Nanobody mutations at the surface of a GAF domain

The surface covered by this nanobody, on a GAF domain-containing protein from Bacteroidota, is mostly loops, bordered by part of a helix and a few strand residues. It mixes nonpolar side chains with polar and charged ones. All structures here were computer models, and all binding effects were predicted from them rather than measured.

Target sequence: MSVPNKYPVPENEALRLKALDAYNIIDTMAENEYDCITRIAAHICNTPVSLISLLDQNRQWFKSSYGFKIAETPREYSFCNSTIMDGQSILIVPDLRVDKRFSDNPLVKGEPNVVFYAGAPLITPEGYVLGSICVLDDQVRTLDENQIATMMALSQQVVTQLELRLCPYSIARYENAGLEYSGS

Starting nanobody: QVQLQESGGGLVQPGGSLTLSCAASGYTRFLNEMGWFRQAPGKENEGVAAIGRIGGSPTYADSVKGRFTISRDNAKDTVYLRMNSLKPEDTAIYYCASGEGGFGYSDDFEYWGQGTQVTVSS

The two are predicted to dock like this:
Amino acid sequence: MSVPNKYPVPENEALRLKALDAYNIIDTMAENEYDCITRIAAHICNTPVSLISLLDQNRQWFKSSYGFKIAETPREYSFCNSTIMDGQSILIVPDLRVDKRFSDNPLVKGEPNVVFYAGAPLITPEGYVLGSICVLDDQVRTLDENQIATMMALSQQVVTQLELRLCPYSIARYENAGLEYSGS
Amino acid sequence: QVQLQESGGGLVQPGGSLTLSCAASGYTRFLNEMGWFRQAPGKENEGVAAIGRIGGSPTYADSVKGRFTISRDNAKDTVYLRMNSLKPEDTAIYYCASGEGGFGYSDDFEYWGQGTQVTVSS
């Protein structure tokens, strides 16, 4: 270990990554159940972008990306690194350009020049924080209490969708019997 | 509810330059993709360039790479196409297009302008 971490890492990172892997969600195709959630977040928050961001070991991967054409970034570019450290509340950064945690971030200093971030943590029933549902804007913003409550509710819905993938009887039986799980 | 207005077309000599503008008006908040298409006489409509509001690098048709540059001013809801080193083959009606984009289950380009003529001839 010759270089300090470029971003904070939670104490339970190894177990967090195992929990993420158990969902078999990374690199899957787009699914309407997740896309509906990001669309709602963007419209309720009146932002042009909403993402469901999952933090893998070395990359941020987007299960859903409303209004954003980038499918993934290196892990160190993710604003969500800060969101998963607290793990209890929405992180709201009205202007990333003046926040010392983010002002040197390549996504802020260069294309796509993001200005606003708000991310609600995706907390599993076991307490692992897998990433966030977030909204982005190219303008200085904040969120009112109804928008905040909606983002937290949508984060719970994302986790519900992830938990449905873990139905152990259905997934295990499909895999062992060679049947296709329809996905959702 | 969204209107797109092109401007900047005209007659230019080969090797010349033009800059097209497209201003969007109406409910523009969710116009996440904006771009330019062109149609030459007797040819099908072809995509020229596109650019996202946030999180998208510009894309270009192979025939215009290195000569054309798309850019976007989100504060003015305006997209530009700077066309350099113009060739007679670039002669076409150029259309601005825009849409919500993003998911692949809806058209990326729901709104279209009236078009502006670009003619490259000696």

Numbering runs sequentially along each chain, not by an antibody scheme. Every mutation was made in the nanobody, whose binding loops are CDR1, CDR2 and CDR3, and every contact partner named belongs to the target. Each step began from the running best, initially the starting nanobody.

Step 1 examined N32Y, I54F and F103T, one in each CDR. Predicted binding was greatly diminished. Originally, N32 hydrogen-bonded to the P48 backbone, I54 nestled among V49, F68 and P112, and F103 lay against Y66. The larger rings may have crowded the interface, but the variant could not be placed reliably.

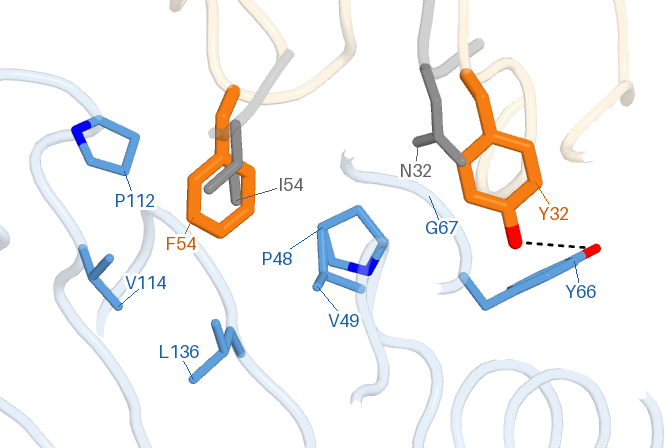
I54F and N32Y near target P48, V49 and Y66, with old side chains gray, new ones orange and target residues blue. In every panel, a dashed line is a polar contact in that particular model; only those that persist from model to model count as bonds in the text.

Step 2, R53H in CDR2, was annotated as reducing predicted affinity. R53 had rested on P48 and formed a salt bridge with D138. The variant's placement was uncertain, but histidine, shorter and mostly neutral, probably could not replace that charge pair.

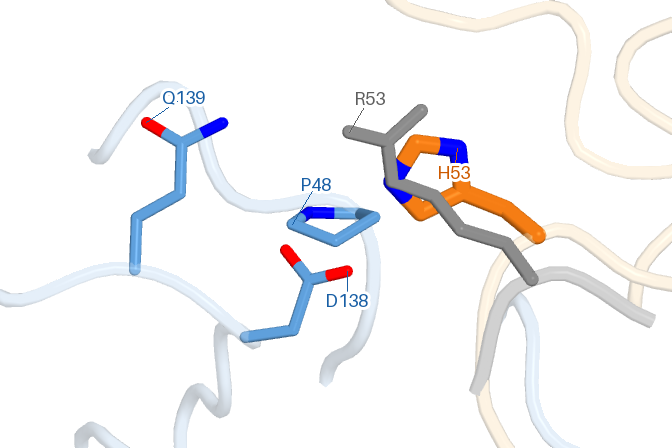
R53H beside target P48, D138 and Q139.

With I54E in step 3, the modelled interaction was severely undermined. No dependable binding geometry emerged. Isoleucine had touched V49, F68, P112, D137 and D138, so glutamate presumably brought a negative charge into a partly nonpolar site already flanked by acids.

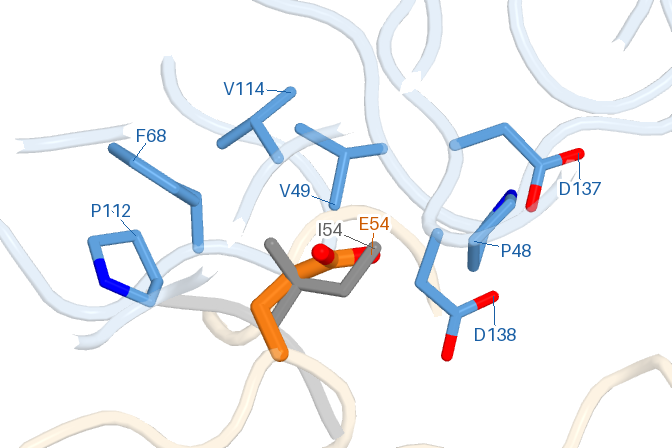
I54E, overlaid on the earlier pose, among target V49, F68, D137 and D138.

Versus the running best, step 4's variant with E33Y, G56K and E100L was predicted to be the weaker binder. It gave up salt bridges from E33 to K69 and from E100 to R39, while G56 had only grazed the target. Its own contacts were unresolved, and no single mutation could be blamed.

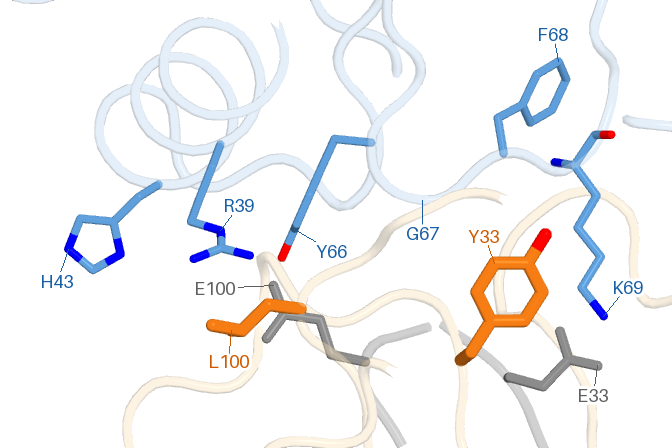
E100L and E33Y near target R39, Y66 and K69.

Step 5 examined S57A in CDR2. Predicted binding was essentially unaffected. Serine had only brushed E111 and alanine made no lasting contact, suggesting that the hydroxyl mattered little. The starting nanobody remained the running best.

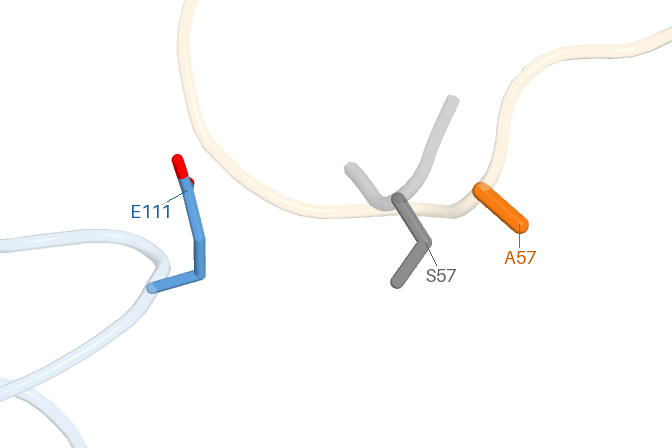
S57A beside target E111.

Step 6, combining F30H, G52L and S57G, was annotated as enhancing predicted affinity, and all three were carried forward. In CDR2, L52 leaned on K69 where glycine had offered nothing, while G57 made no stable contact. In CDR1, H30 only skimmed H43 and N46, whereas phenylalanine had packed against A42, H43 and Y66. Leucine against lysine's hydrocarbon stem was a plausible gain, though it was not tested alone.

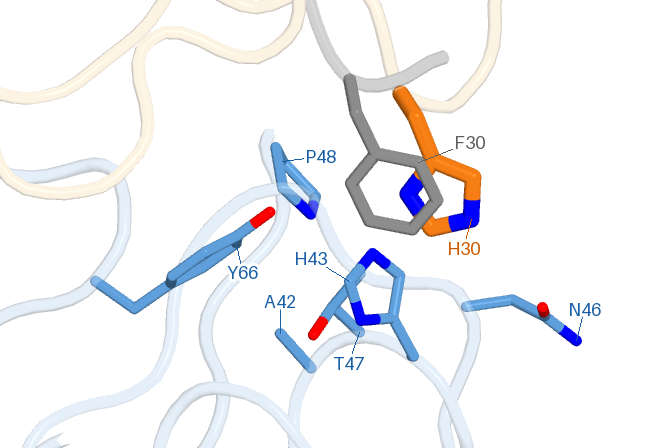
F30H near target A42, H43, N46 and Y66.

With N32S, F103Y and G104L in step 7, the modelled interaction was reinforced, giving a new running best. S32 stayed against P48 but lost asparagine's hydrogen bond to G67. In CDR3, F103's packing around Y66 disappeared, and neither Y103 nor L104 held a contact. The benefit may have been indirect, since nanobody R29 gained a salt bridge to D138 and contacts with N46 and Q139.

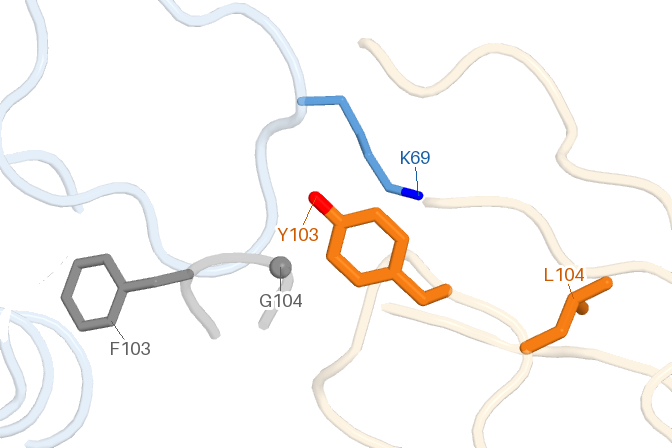
F103Y and G104L near target K69, with the old nanobody overlaid on the new pose.

Versus the running best, step 8's variant with R29G, H30F and G55A was predicted to bind far more weakly, and it had no trustworthy pose. R29 had paired with both D137 and D138, H30 had rested on H43, and G55 had lightly touched the loop around K69. Losing arginine's salt bridges was one likely cost.

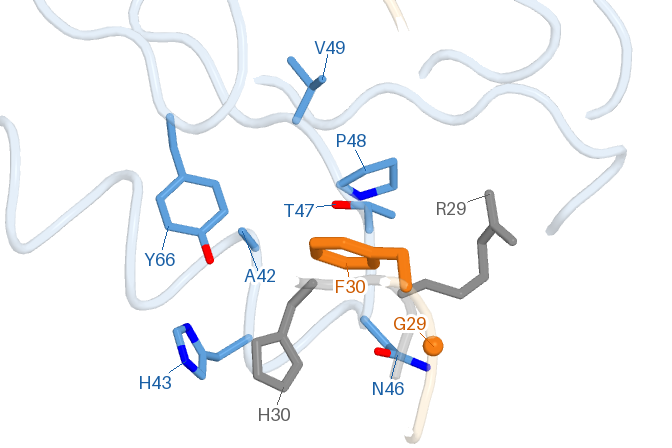
H30F and R29G, overlaid on the earlier pose, near target H43, N46 and Y66.

Step 9 examined R29M, H30Y and Y103R. Predicted binding was diminished. The nanobody shifted, and uncharged M29 settled against A42, H43 and Y66 instead of the aspartates, taking over H30's backbone hydrogen bonds. Y30 scarcely reached H43, and R103 only grazed K69. The new packing apparently did not repay the lost polar contacts.

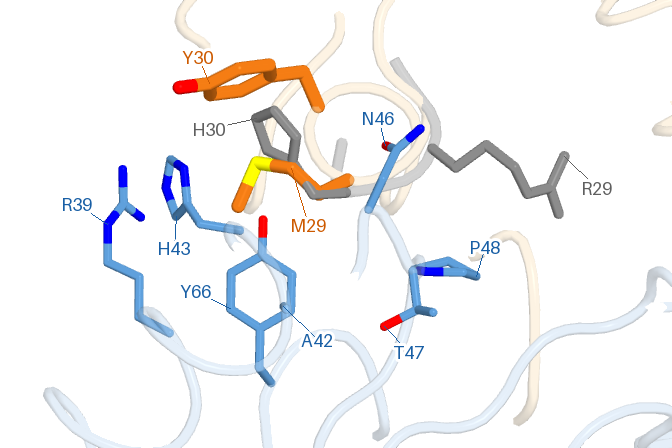
R29M and H30Y near target A42, H43, N46 and Y66.

Step 10, combining T28L, R29S and S32F in CDR1, was annotated as reducing predicted affinity. L28 found no partner, and S29 touched N46 without reaching the aspartates. F32 spread beyond P48 onto Y66 and G67, which seemingly could not offset the missing salt bridges.

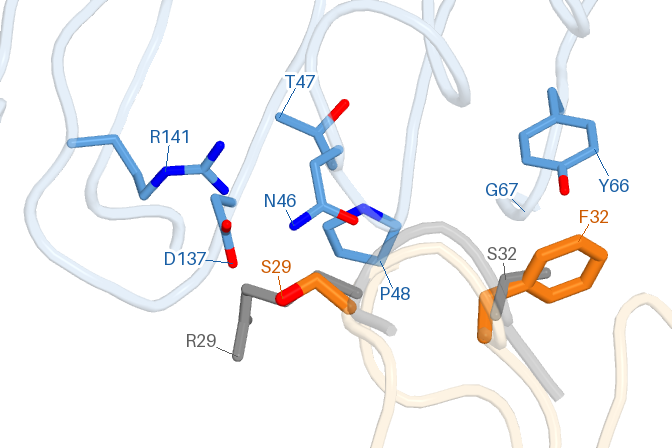
R29S and S32F near target N46, P48, Y66 and D137.

With L52T, I54F and G102S in step 11, the modelled interaction was badly undermined. T52 kept K69 but lost leucine's packing on G67 and F68, and hydrogen bonds to K69 from nanobody G102 and T59 vanished. F54 retained isoleucine's partners and added V114. A looser hold around K69 or a strained fit of the ring could have been responsible.

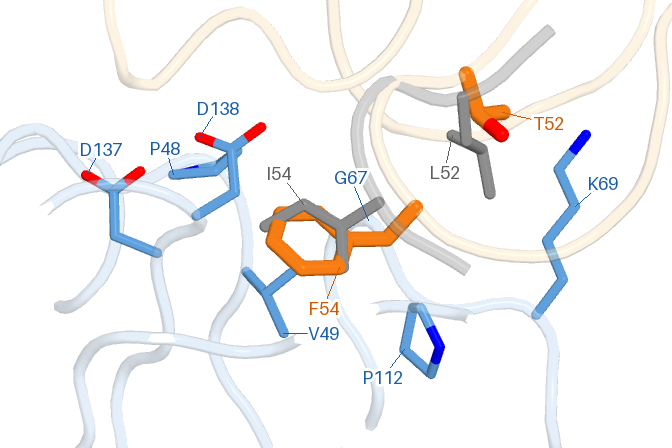
I54F and L52T near target V49, G67, K69 and D138.

Versus the running best, step 12's E33A variant was predicted to be the stronger binder, and it was carried forward. This CDR1 glutamate's original salt bridge with K69 had already faded to a glancing touch. Alanine made no steady contact, but nanobody Y103 now packed against K69, while E100 lost a hydrogen bond to H43. Removing a poorly paired charge may have let neighbouring residues settle around the lysine.

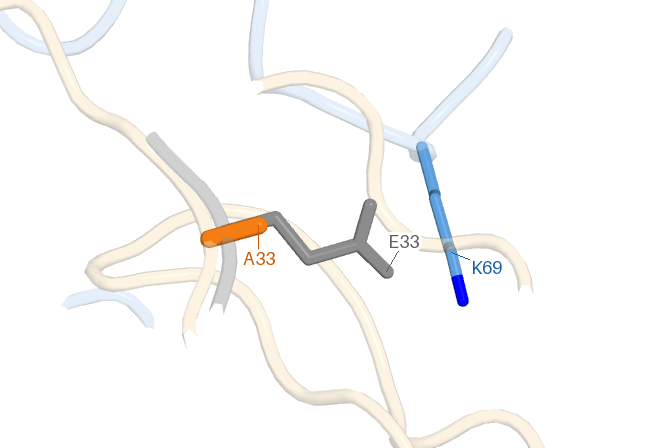
E33A beside target K69.

Step 13 examined H30G. Predicted binding was diminished. Histidine had packed against H43 and N46 and hydrogen-bonded to N46, whereas glycine kept only a backbone hydrogen bond to Y66. The side chain therefore seemed useful, perhaps also for steadying CDR1.

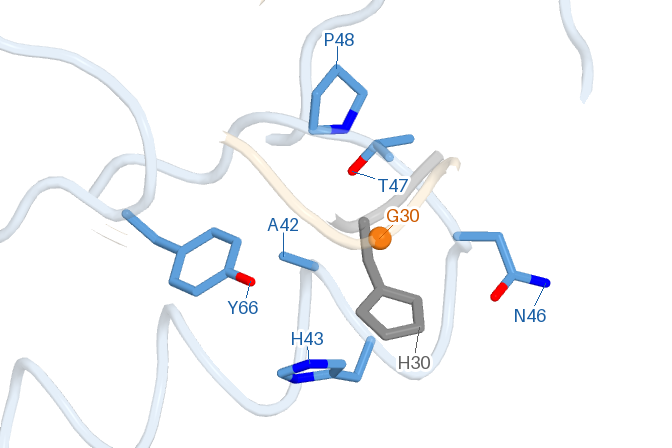
H30G near target H43, N46 and Y66.

Step 14, combining R29N, L52M and G55W, was annotated as sharply reducing predicted affinity. N29 hydrogen-bonded to N46, D137 and Q139 but could form no salt bridges, and M52 lost leucine's contact with F68. W55 covered F68, I70, L107 and P112 while giving up glycine's backbone bond to K69. Extra nonpolar contact apparently did not compensate.

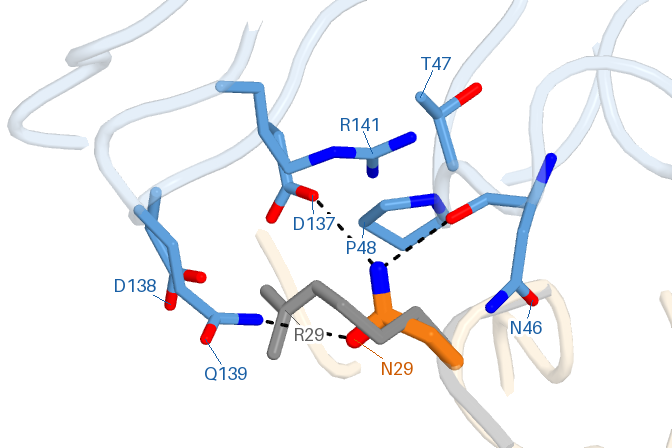
R29N near target N46, D137, D138 and Q139.

With R29H, G56W and Y103D in step 15, the modelled interaction was undermined. H29 offered D137 a hydrogen bond in place of arginine's salt bridges, and W56 reached the patch around I70 and P112. Meanwhile, target K69 lost Y103's packing and backbone bonds from nanobody G55, G57 and G102. Either set of losses could have outweighed the tryptophan's contacts.

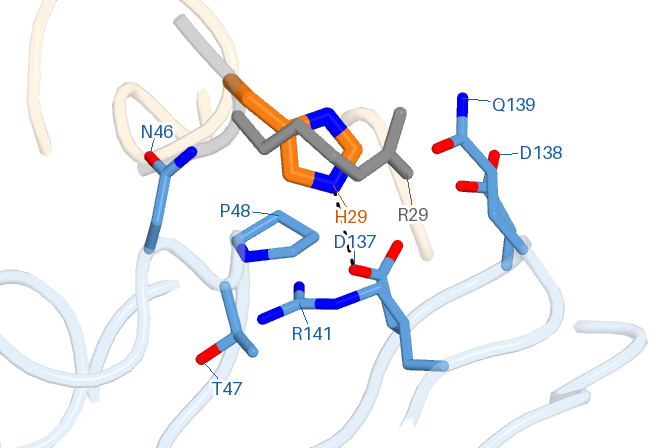
R29H near target N46, P48, D137 and Q139.

Versus the running best, step 16's I54P variant was expected to be a much weaker binder. Isoleucine had fitted against V49, D137 and D138, and the variant could not be positioned with confidence. Proline probably both reduced that packing and distorted the CDR2 backbone.

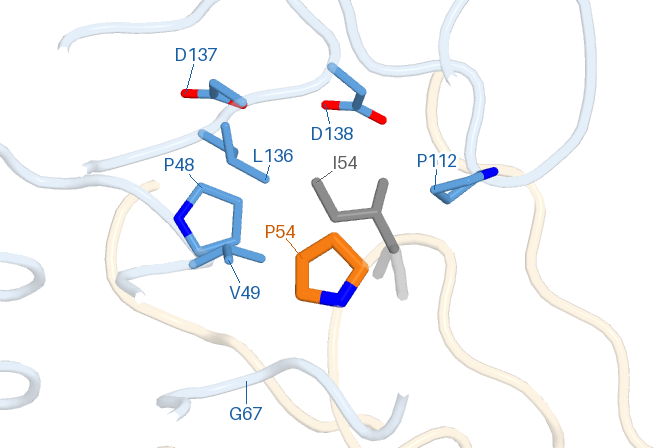
I54P, overlaid on the earlier pose, near target V49, D137 and D138.

Step 17 examined H30T, S32L and R53H. Predicted binding was greatly diminished. T30 lost histidine's contacts, L32 touched Y66 as well as P48, and H53 exchanged the D138 salt bridge for a hydrogen bond. Nanobody R29 also lost its bridge to D138, suggesting that the disturbance spread beyond the mutated positions.

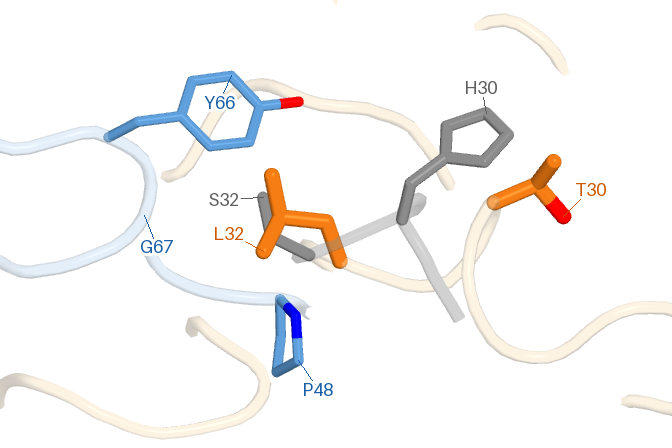
H30T and S32L near target P48, Y66 and G67, with the old nanobody overlaid on the new pose.

The overall best came from step 12 and carried F30H, N32S, E33A, G52L, S57G, F103Y and G104L. It was predicted to bind far better than the starting nanobody, although confidence in its modelled interface was only moderate.

Final nanobody: QVQLQESGGGLVQPGGSLTLSCAASGYTRHLSAMGWFRQAPGKENEGVAAILRIGGGPTYADSVKGRFTISRDNAKDTVYLRMNSLKPEDTAIYYCASGEGGYLYSDDFEYWGQGTQVTVSS

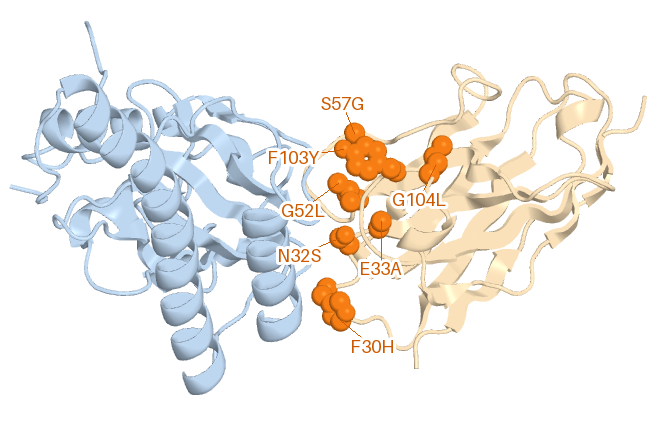
The final complex, with the target pale blue, the nanobody pale orange and side chains differing from the start as orange spheres.

The predictions favored arginines facing the target's acidic pair: nanobody R29 against D137 and D138, and R53 against D138. Every variant lacking either fared worse, although R29 was never mutated alone. They also favored isoleucine at nanobody position 54, against target V49, and histidine at 30, against H43 and N46. Around target K69, the preferred arrangement was leucine at 52, tyrosine at 103 and alanine rather than glutamate at 33, with hydrogen bonds from T59 and the backbones of glycines 55, 57 and 102. A small serine at 32 sat on target P48, and nanobody E100 kept its salt bridge with R39.

The clearest things to avoid were glutamate or proline at 54, histidine at 53 and glycine at 30. Phenylalanine at 54 and bulky residues at 32, 55 or 56 appeared only in combinations predicted to bind more weakly, so they remained suspect without being individually convicted. On this surface, the models favored keeping charge pairs and backbone hydrogen bonds over trading them for more nonpolar contact.